Mutations in a minibinder against ribosome-binding factor A

The target is ribosome-binding factor A from Mycoplasmatota, possibly a single domain of it: MSKIKTLRLEATIHKLLSQAISTEINNSLIKTSVITAIKLSDDKSVAKIYIDCLIPNNIAKTLQAYKDATGVFRHVLSKHLTIRRIPQLVFYYDDSISKGAKIDQILAEIKQEKKENHE

The starting minibinder: MSVKELRRKFPEAFKRLEELGISERELEEVFSKMEGEFLARAQMNLINLVLQGASRKQIREFLELSEIVYKEEMRRQRRERRRGKGRKGHQ

Computed backbone of the complex, before any changes:
Amino acid sequence: MSKIKTLRLEATIHKLLSQAISTEINNSLIKTSVITAIKLSDDKSVAKIYIDCLIPNNIAKTLQAYKDATGVFRHVLSKHLTIRRIPQLVFYYDDSISKGAKIDQILAEIKQEKKENHE
Amino acid sequence: MSVKELRRKFPEAFKRLEELGISERELEEVFSKMEGEFLARAQMNLINLVLQGASRKQIREFLELSEIVYKEEMRRQRRERRRGKGRKGHQ
């Protein structure tokens, strides 16, 4: 019950922040990044926002850009959410896409080596 | 990854792209200009945006900016080579 309500709130925040990026933000680092996940803390005081960007070396600058835009994001949330307190927004790098692509390449190389050895 | 392979892996995302009027040719035109880890990240970020319910405008803006970012990154790498880093000019 409370888990389902938490998941719905996370999805709503995800949607609202993604829409805010499209309509309220002009920063190209933010516009070429993606929010990959949102996780609320148990007491709902903090929203952890996971970000990936196109160039890994830009992640520090991208995270700073999100931090600088927090006021815009919180304003959008306050307009559309009916919760008493807007959670604090904290931004993290999500490197799972990079790890997944690298892992897939390693697995393909291993499969090719096994085929050659078995022949 | 080719666009046809990407469609096979993420059919729900491509169903939404089709509903939004974004063709495989349009995607191929953008992605054919990219390579390596940048291409992989751009493709996965696109899939995430589509599955999040991004509008046609958001998706086209993402694709356009991604191409610009890629070209700027390649120019940056080229400038680093001319300054001697690409020539292995270690001191």

All complexes described here were modeled, so the binding outcomes are predictions rather than measurements.

The first design, L65N, was predicted to impair binding. In the binder's fifth helix, Leu65 had rested against target Lys31 and Thr32, and with asparagine there the complex could not be modeled reliably. A polar amide is probably a poor substitute for leucine against the nonpolar parts of those side chains. The starting sequence remained the current lead.

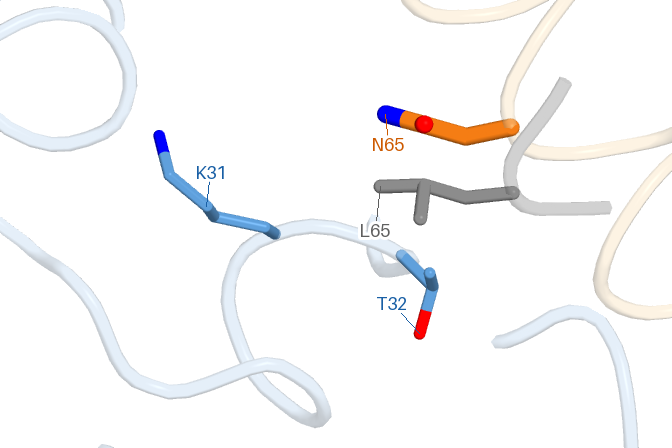
L65N beside target Lys31 and Thr32, with the old side chain in gray, the new one in orange and the target's residues in blue. The close-ups each come from a single predicted structure, whose polar contacts are dashed; only those that persist from model to model count as bonds in the text.

R41F gave a poorer predicted binder. Arg41, in the binder's fourth helix, had formed a salt bridge with target Asp52, hydrogen bonded to Tyr93 and Ser98, and lain against Leu54 and Pro56. The mutant had no dependable pose. Phenylalanine offers packing surface but neither charge nor hydrogen bond donors, which likely explains the loss.

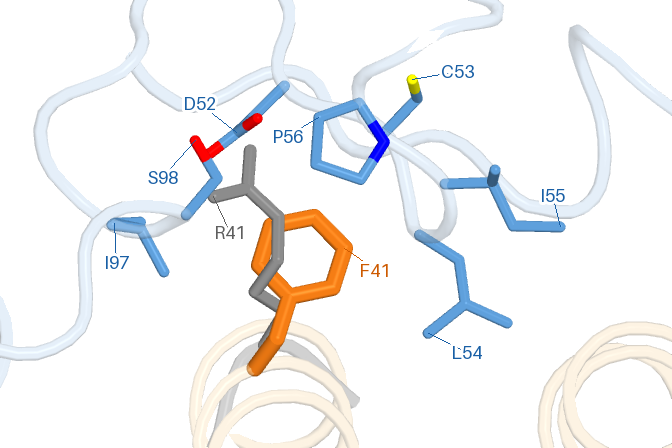
R41F with target Asp52, Leu54, Pro56 and Ser98.

Combining R41P with F62T was predicted to be harmful, and the binder's placement was uncertain. Proline removed the polar contacts of Arg41 and tends to disrupt a helix, while threonine shrank a fifth-helix side chain that had touched target Thr32. Either could have contributed, and neither was kept.

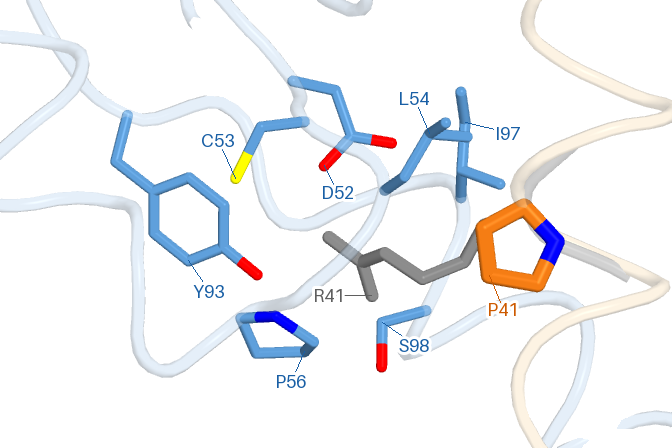
R41P laid onto the earlier design's pose, near target Asp52, Leu54 and Tyr93.

Q58H was predicted to improve binding. Gln58, in the binder's fifth helix, had hydrogen bonded to the backbone of target Ser18 and touched Ser22. Histidine instead packed against Ile21 and Ser22, with hydrogen bonds to Ser22 and the Lys31 backbone. The pose shifted, costing binder Glu61 its packing against target Lys31 and binder Val69 its contact with target Thr32. A flat ring that both packs and hydrogen bonds seems to suit this partly polar patch. This design became the current lead.

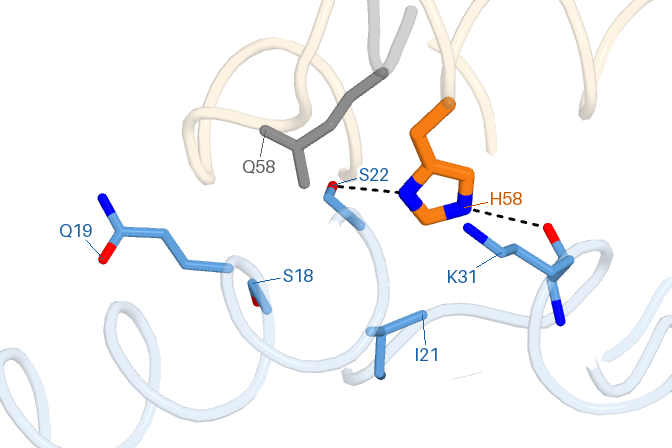
Q58H among target Ser18, Ile21, Ser22 and Lys31.

With Q52E, predicted binding was impaired. The binder's Gln52, in the fourth helix, had hydrogen bonded to target His14, Ser18 and the Ile35 backbone, whereas glutamate retained only the packing against His14. The two side chains are nearly the same shape, so the likely problem was trading a neutral amide, which can donate hydrogen bonds, for a charged group that only accepts them.

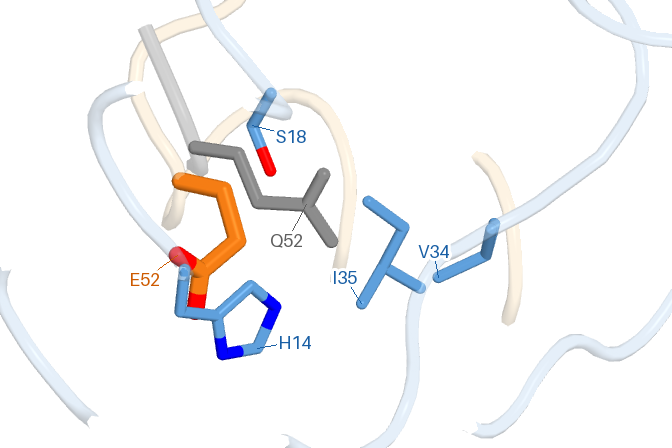
Q52E facing target His14, Ser18 and Ile35.

L49S was predicted to be harmless. Leu49, also in the fourth helix, had sat against target Val34, while serine only grazed Ser33 and Val34. Binder Gln52 also lost its hydrogen bond to the target's Ile35 backbone. Apparently neither contact was indispensable, but with nothing gained, the current lead kept leucine.

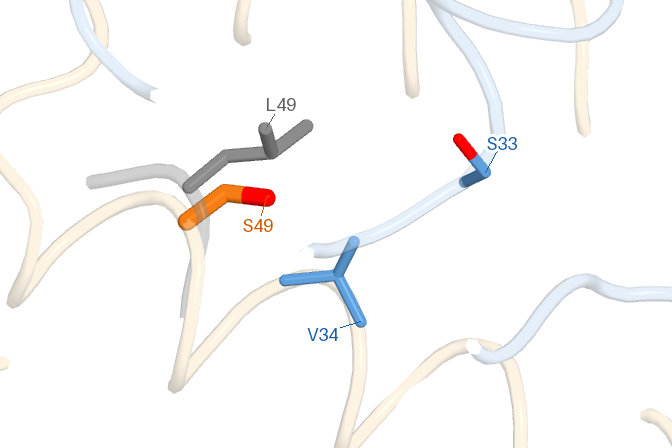
L49S next to target Ser33 and Val34.

At the same position, L49F was predicted to impair binding severely. No convincing complex emerged to replace the one with leucine against target Val34. Since a small side chain had been tolerated, the plausible reading is that this spot over the target's strand has little room for a rigid aromatic ring.

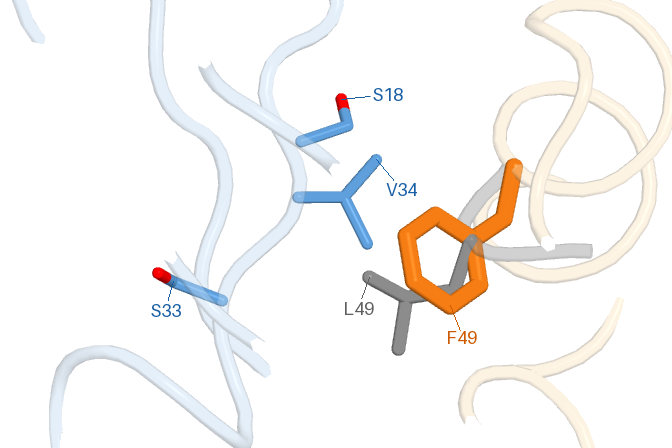
L49F near target Ser18, Ser33 and Val34.

F38W made for a poorer predicted binder. Phe38, in the binder's fourth helix, had covered Leu54 and Ile55 in a target loop, and tryptophan kept both while reaching Pro56. Binder Asn48 picked up target Val34, but binder Phe62 lost target Leu54. The contacts do not clearly explain the result, and the wider reach did not earn tryptophan a place.

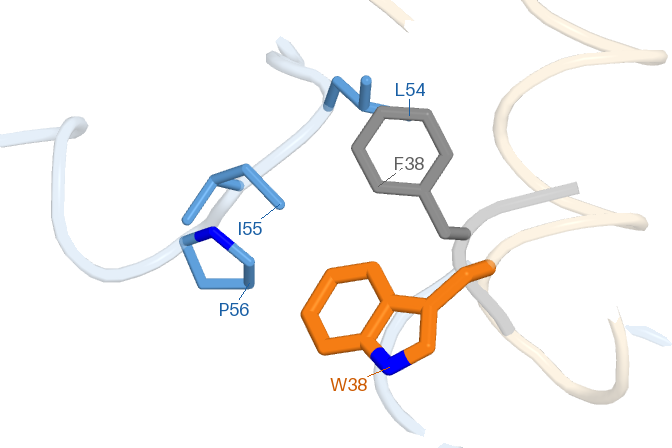
F38W against target Leu54, Ile55 and Pro56.

Together, R8K and V69M were predicted to improve binding greatly. Position 8, in the binder's first helix, had no consistent target contact with either side chain. In the fifth helix, Val69 had touched target Ile55, whereas methionine reached Thr32. Binder Asn45 also gained a hydrogen bond to the target's Thr32 backbone, and binder Asn48 settled against target Val34. A longer, flexible side chain may fit this surface better, though the two mutations were never separated and neither can take the credit alone. Both went into the current lead.

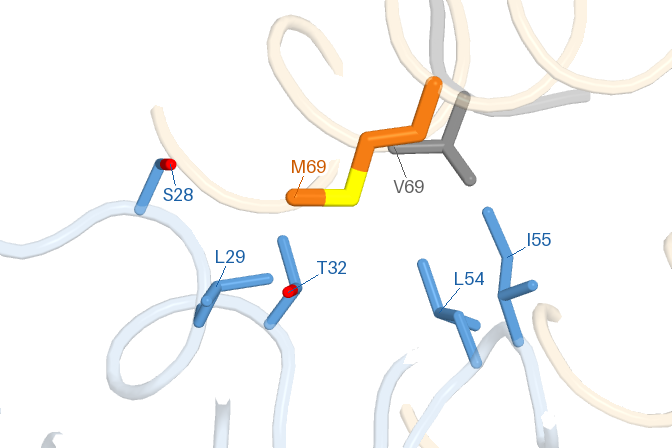
V69M with target Ser28, Thr32, Leu54 and Ile55.

E61M was predicted to be very harmful. The binder's Glu61, in the fifth helix, had formed a salt bridge with target Lys31, and without it the modeled pose was unreliable. Methionine has comparable reach but no charge, suggesting that the ion pair was what mattered.

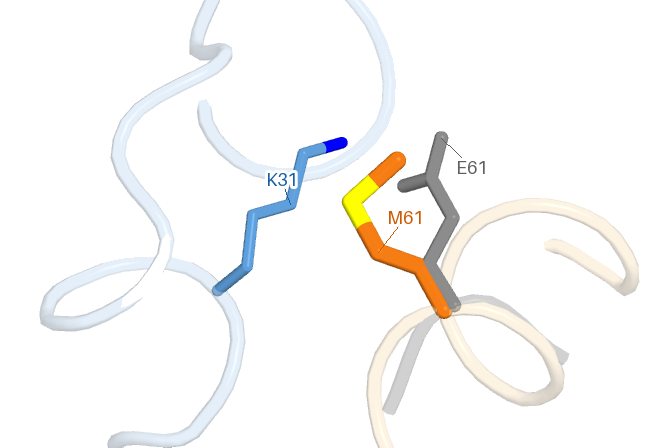
E61M laid onto the earlier design's pose, beside target Lys31.

The design carrying F38G and E73D was a much poorer predicted binder, with no trustworthy placement on the target. Glycine removed the ring that had covered target Leu54 and Ile55, and it also favors helices poorly. Aspartate shortened the fifth-helix Glu73, which had leaned on target Ile55. Both changes plausibly weakened the hold on that loop, but their shares cannot be separated.

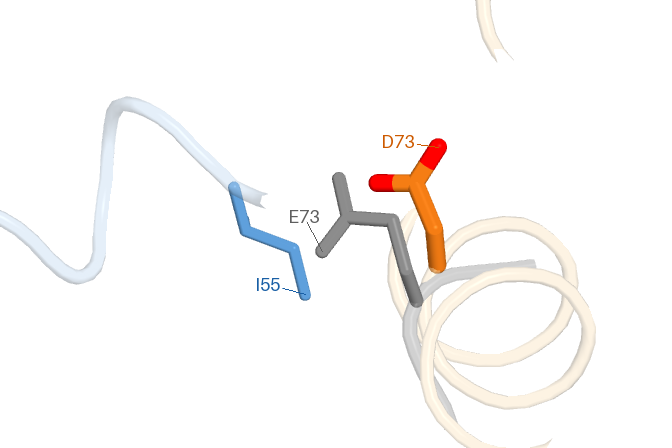
E73D laid onto the earlier design's pose, near target Ile55.

Q52Y sharply impaired predicted binding. Tyrosine still touched target His14 but lacked glutamine's hydrogen bond to the Ile35 backbone. The pose moved, bringing binder Met69 onto target Leu54 and breaking the hydrogen bond from binder Asn45 to the target's Thr32 backbone. Taken with the glutamate result, this suggests that the site prefers a slim, neutral amide, and that touching His14 is not enough.

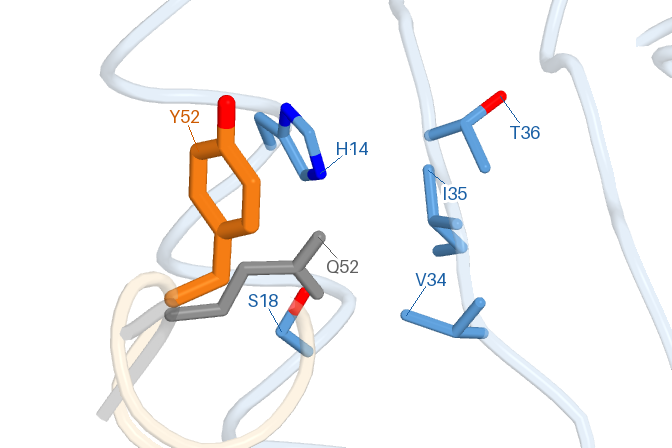
Q52Y among target His14, Ser18, Val34 and Ile35.

R41V was predicted to be highly harmful, and the complex could not be placed with confidence. In the current lead, Arg41 paired with target Asp52, hydrogen bonded to the Cys53 backbone and packed along Leu54 and Pro56. Valine is too short and nonpolar to reproduce that. Like phenylalanine and proline, it lacks the charged tip that this site appears to need.

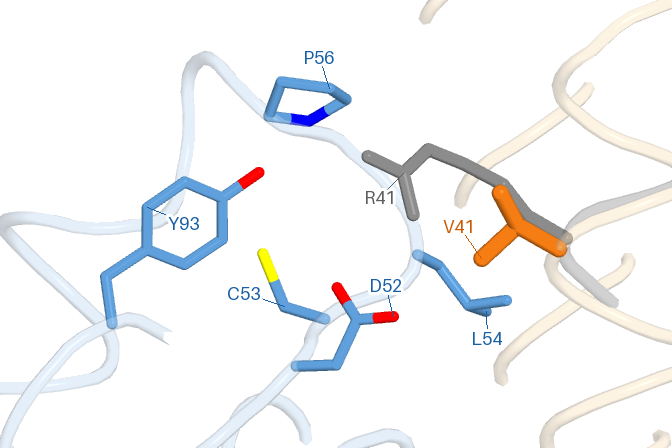
R41V laid onto the earlier design's pose, with target Asp52, Cys53, Leu54 and Pro56.

E73V produced a poorer predicted binder. Glutamate and valine both touched target Ile55, so the contacts leave this unexplained. Valine's weaker preference for helices, or the lost charge, may have played a part. Glu73 stayed in the binder.

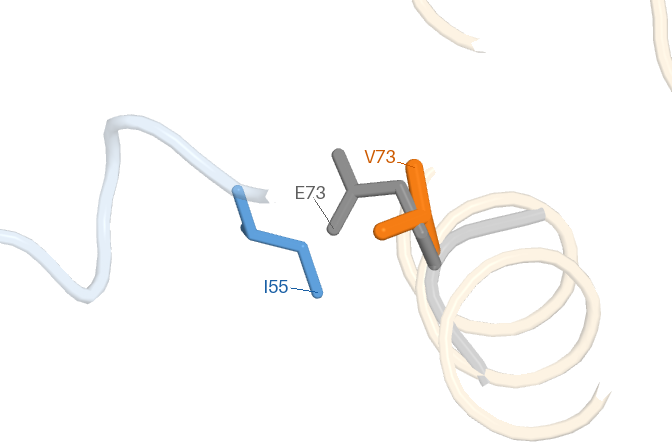
E73V beside target Ile55, with the old binder laid onto the new pose.

N45I was predicted to improve binding substantially. Asn45, in the binder's fourth helix, had hydrogen bonded to the target's Thr32 backbone while touching Val34 and Leu54. Isoleucine gave up that bond and packed against Val34, Cys53 and Leu54. Binder Asn48 switched from target Val34 to Ile97, and binder Phe62 lost target Leu54. The surroundings of position 45 are largely hydrophobic, so burying a nonpolar side chain was probably worth more than the hydrogen bond. This design took over as the current lead.

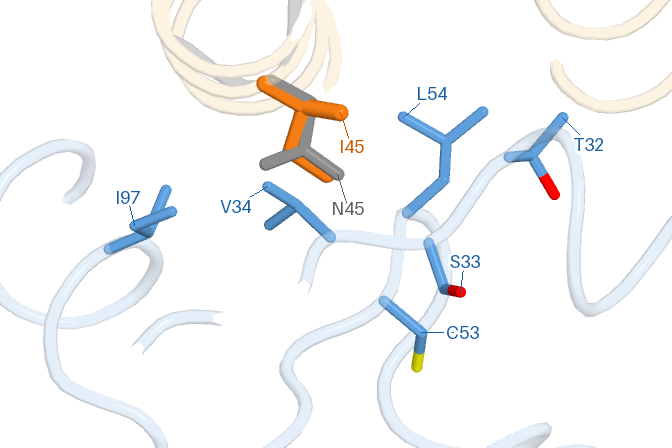
N45I among target Thr32, Val34, Cys53 and Leu54, with the old binder laid onto the new pose.

Pairing F62L with L65I was predicted to be harmless. Leu62 still met target Thr32, and Ile65 still met Ser28 and Thr32. Binder Met44 and Glu61 gained packing against target Ile97 and Lys31 respectively, while binder Ile45 lost target Val34. Both swaps preserved hydrophobic character, which may be why they were tolerated when the earlier polar replacements at these positions had come with poorer predictions. The current lead was unchanged.

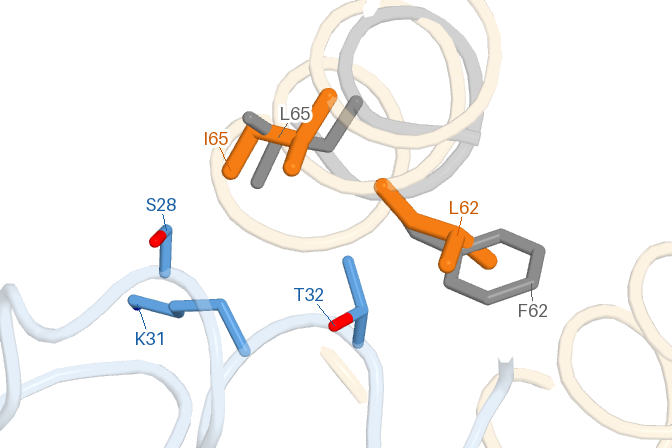
L65I and F62L near target Ser28, Lys31 and Thr32.

L49Y gave a far poorer predicted binder. Where leucine had simply touched target Val34, tyrosine packed against Ser33 and Val34 and hydrogen bonded to the backbones of Lys31 and Ser33. Binder Asn48 and Glu61 also gained packing against target Val34 and Lys31 respectively. These added contacts do not account for the drop, but phenylalanine had fared similarly, so aromatic bulk is the likely liability.

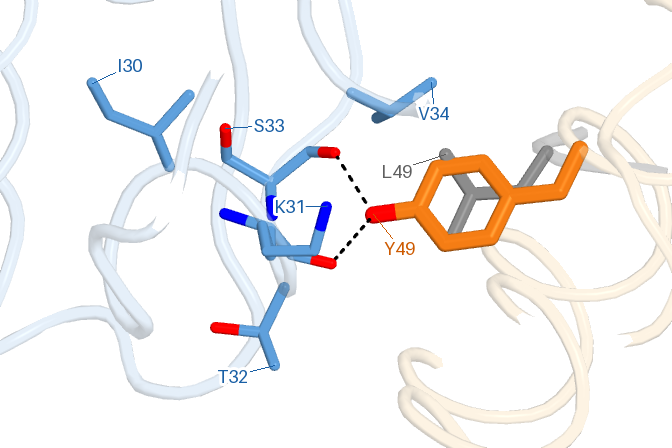
L49Y with target Lys31, Ser33 and Val34.

The best design overall carried R8K, N45I, Q58H and V69M. It was a much better predicted binder than the start and had a confidently modeled interface.

Its sequence: MSVKELRKKFPEAFKRLEELGISERELEEVFSKMEGEFLARAQMILINLVLQGASRKHIREFLELSEIMYKEEMRRQRRERRRGKGRKGHQ

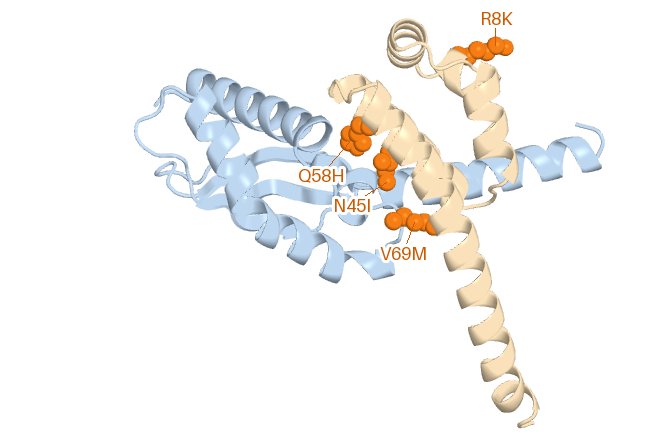
The whole final complex, with the target in pale blue, the binder in pale orange and the side chains that differ from the start as orange spheres.

For this target, the predictions favor a hydrophobic center, supplied by the binder's fourth and fifth helices, with specific polar contacts around it. They favor isoleucine at binder position 45 against target Val34, Cys53 and Leu54, and phenylalanine at 38 over target Leu54 and Ile55. Nonpolar side chains suit positions 62 and 65 near target Thr32. Methionine at 69, which finally spanned target Thr32, Leu54 and Ile55, also looks favorable, although it was only tested alongside R8K.

Among the polar positions, the predictions favor binder Arg41 paired with target Asp52, and binder Glu61 paired with target Lys31. They also favor a neutral glutamine at 52 facing target His14, Ser18 and Ile35, histidine at 58 by target Ser22 and Lys31, and keeping glutamate at 73. They argue against removing either of those salt bridges, putting a polar amide at 65, enlarging 38 to tryptophan, or placing an acid or an aromatic ring at 52. Position 49 tolerated leucine or serine, but aromatic rings there were predicted to be costly even when they added contacts.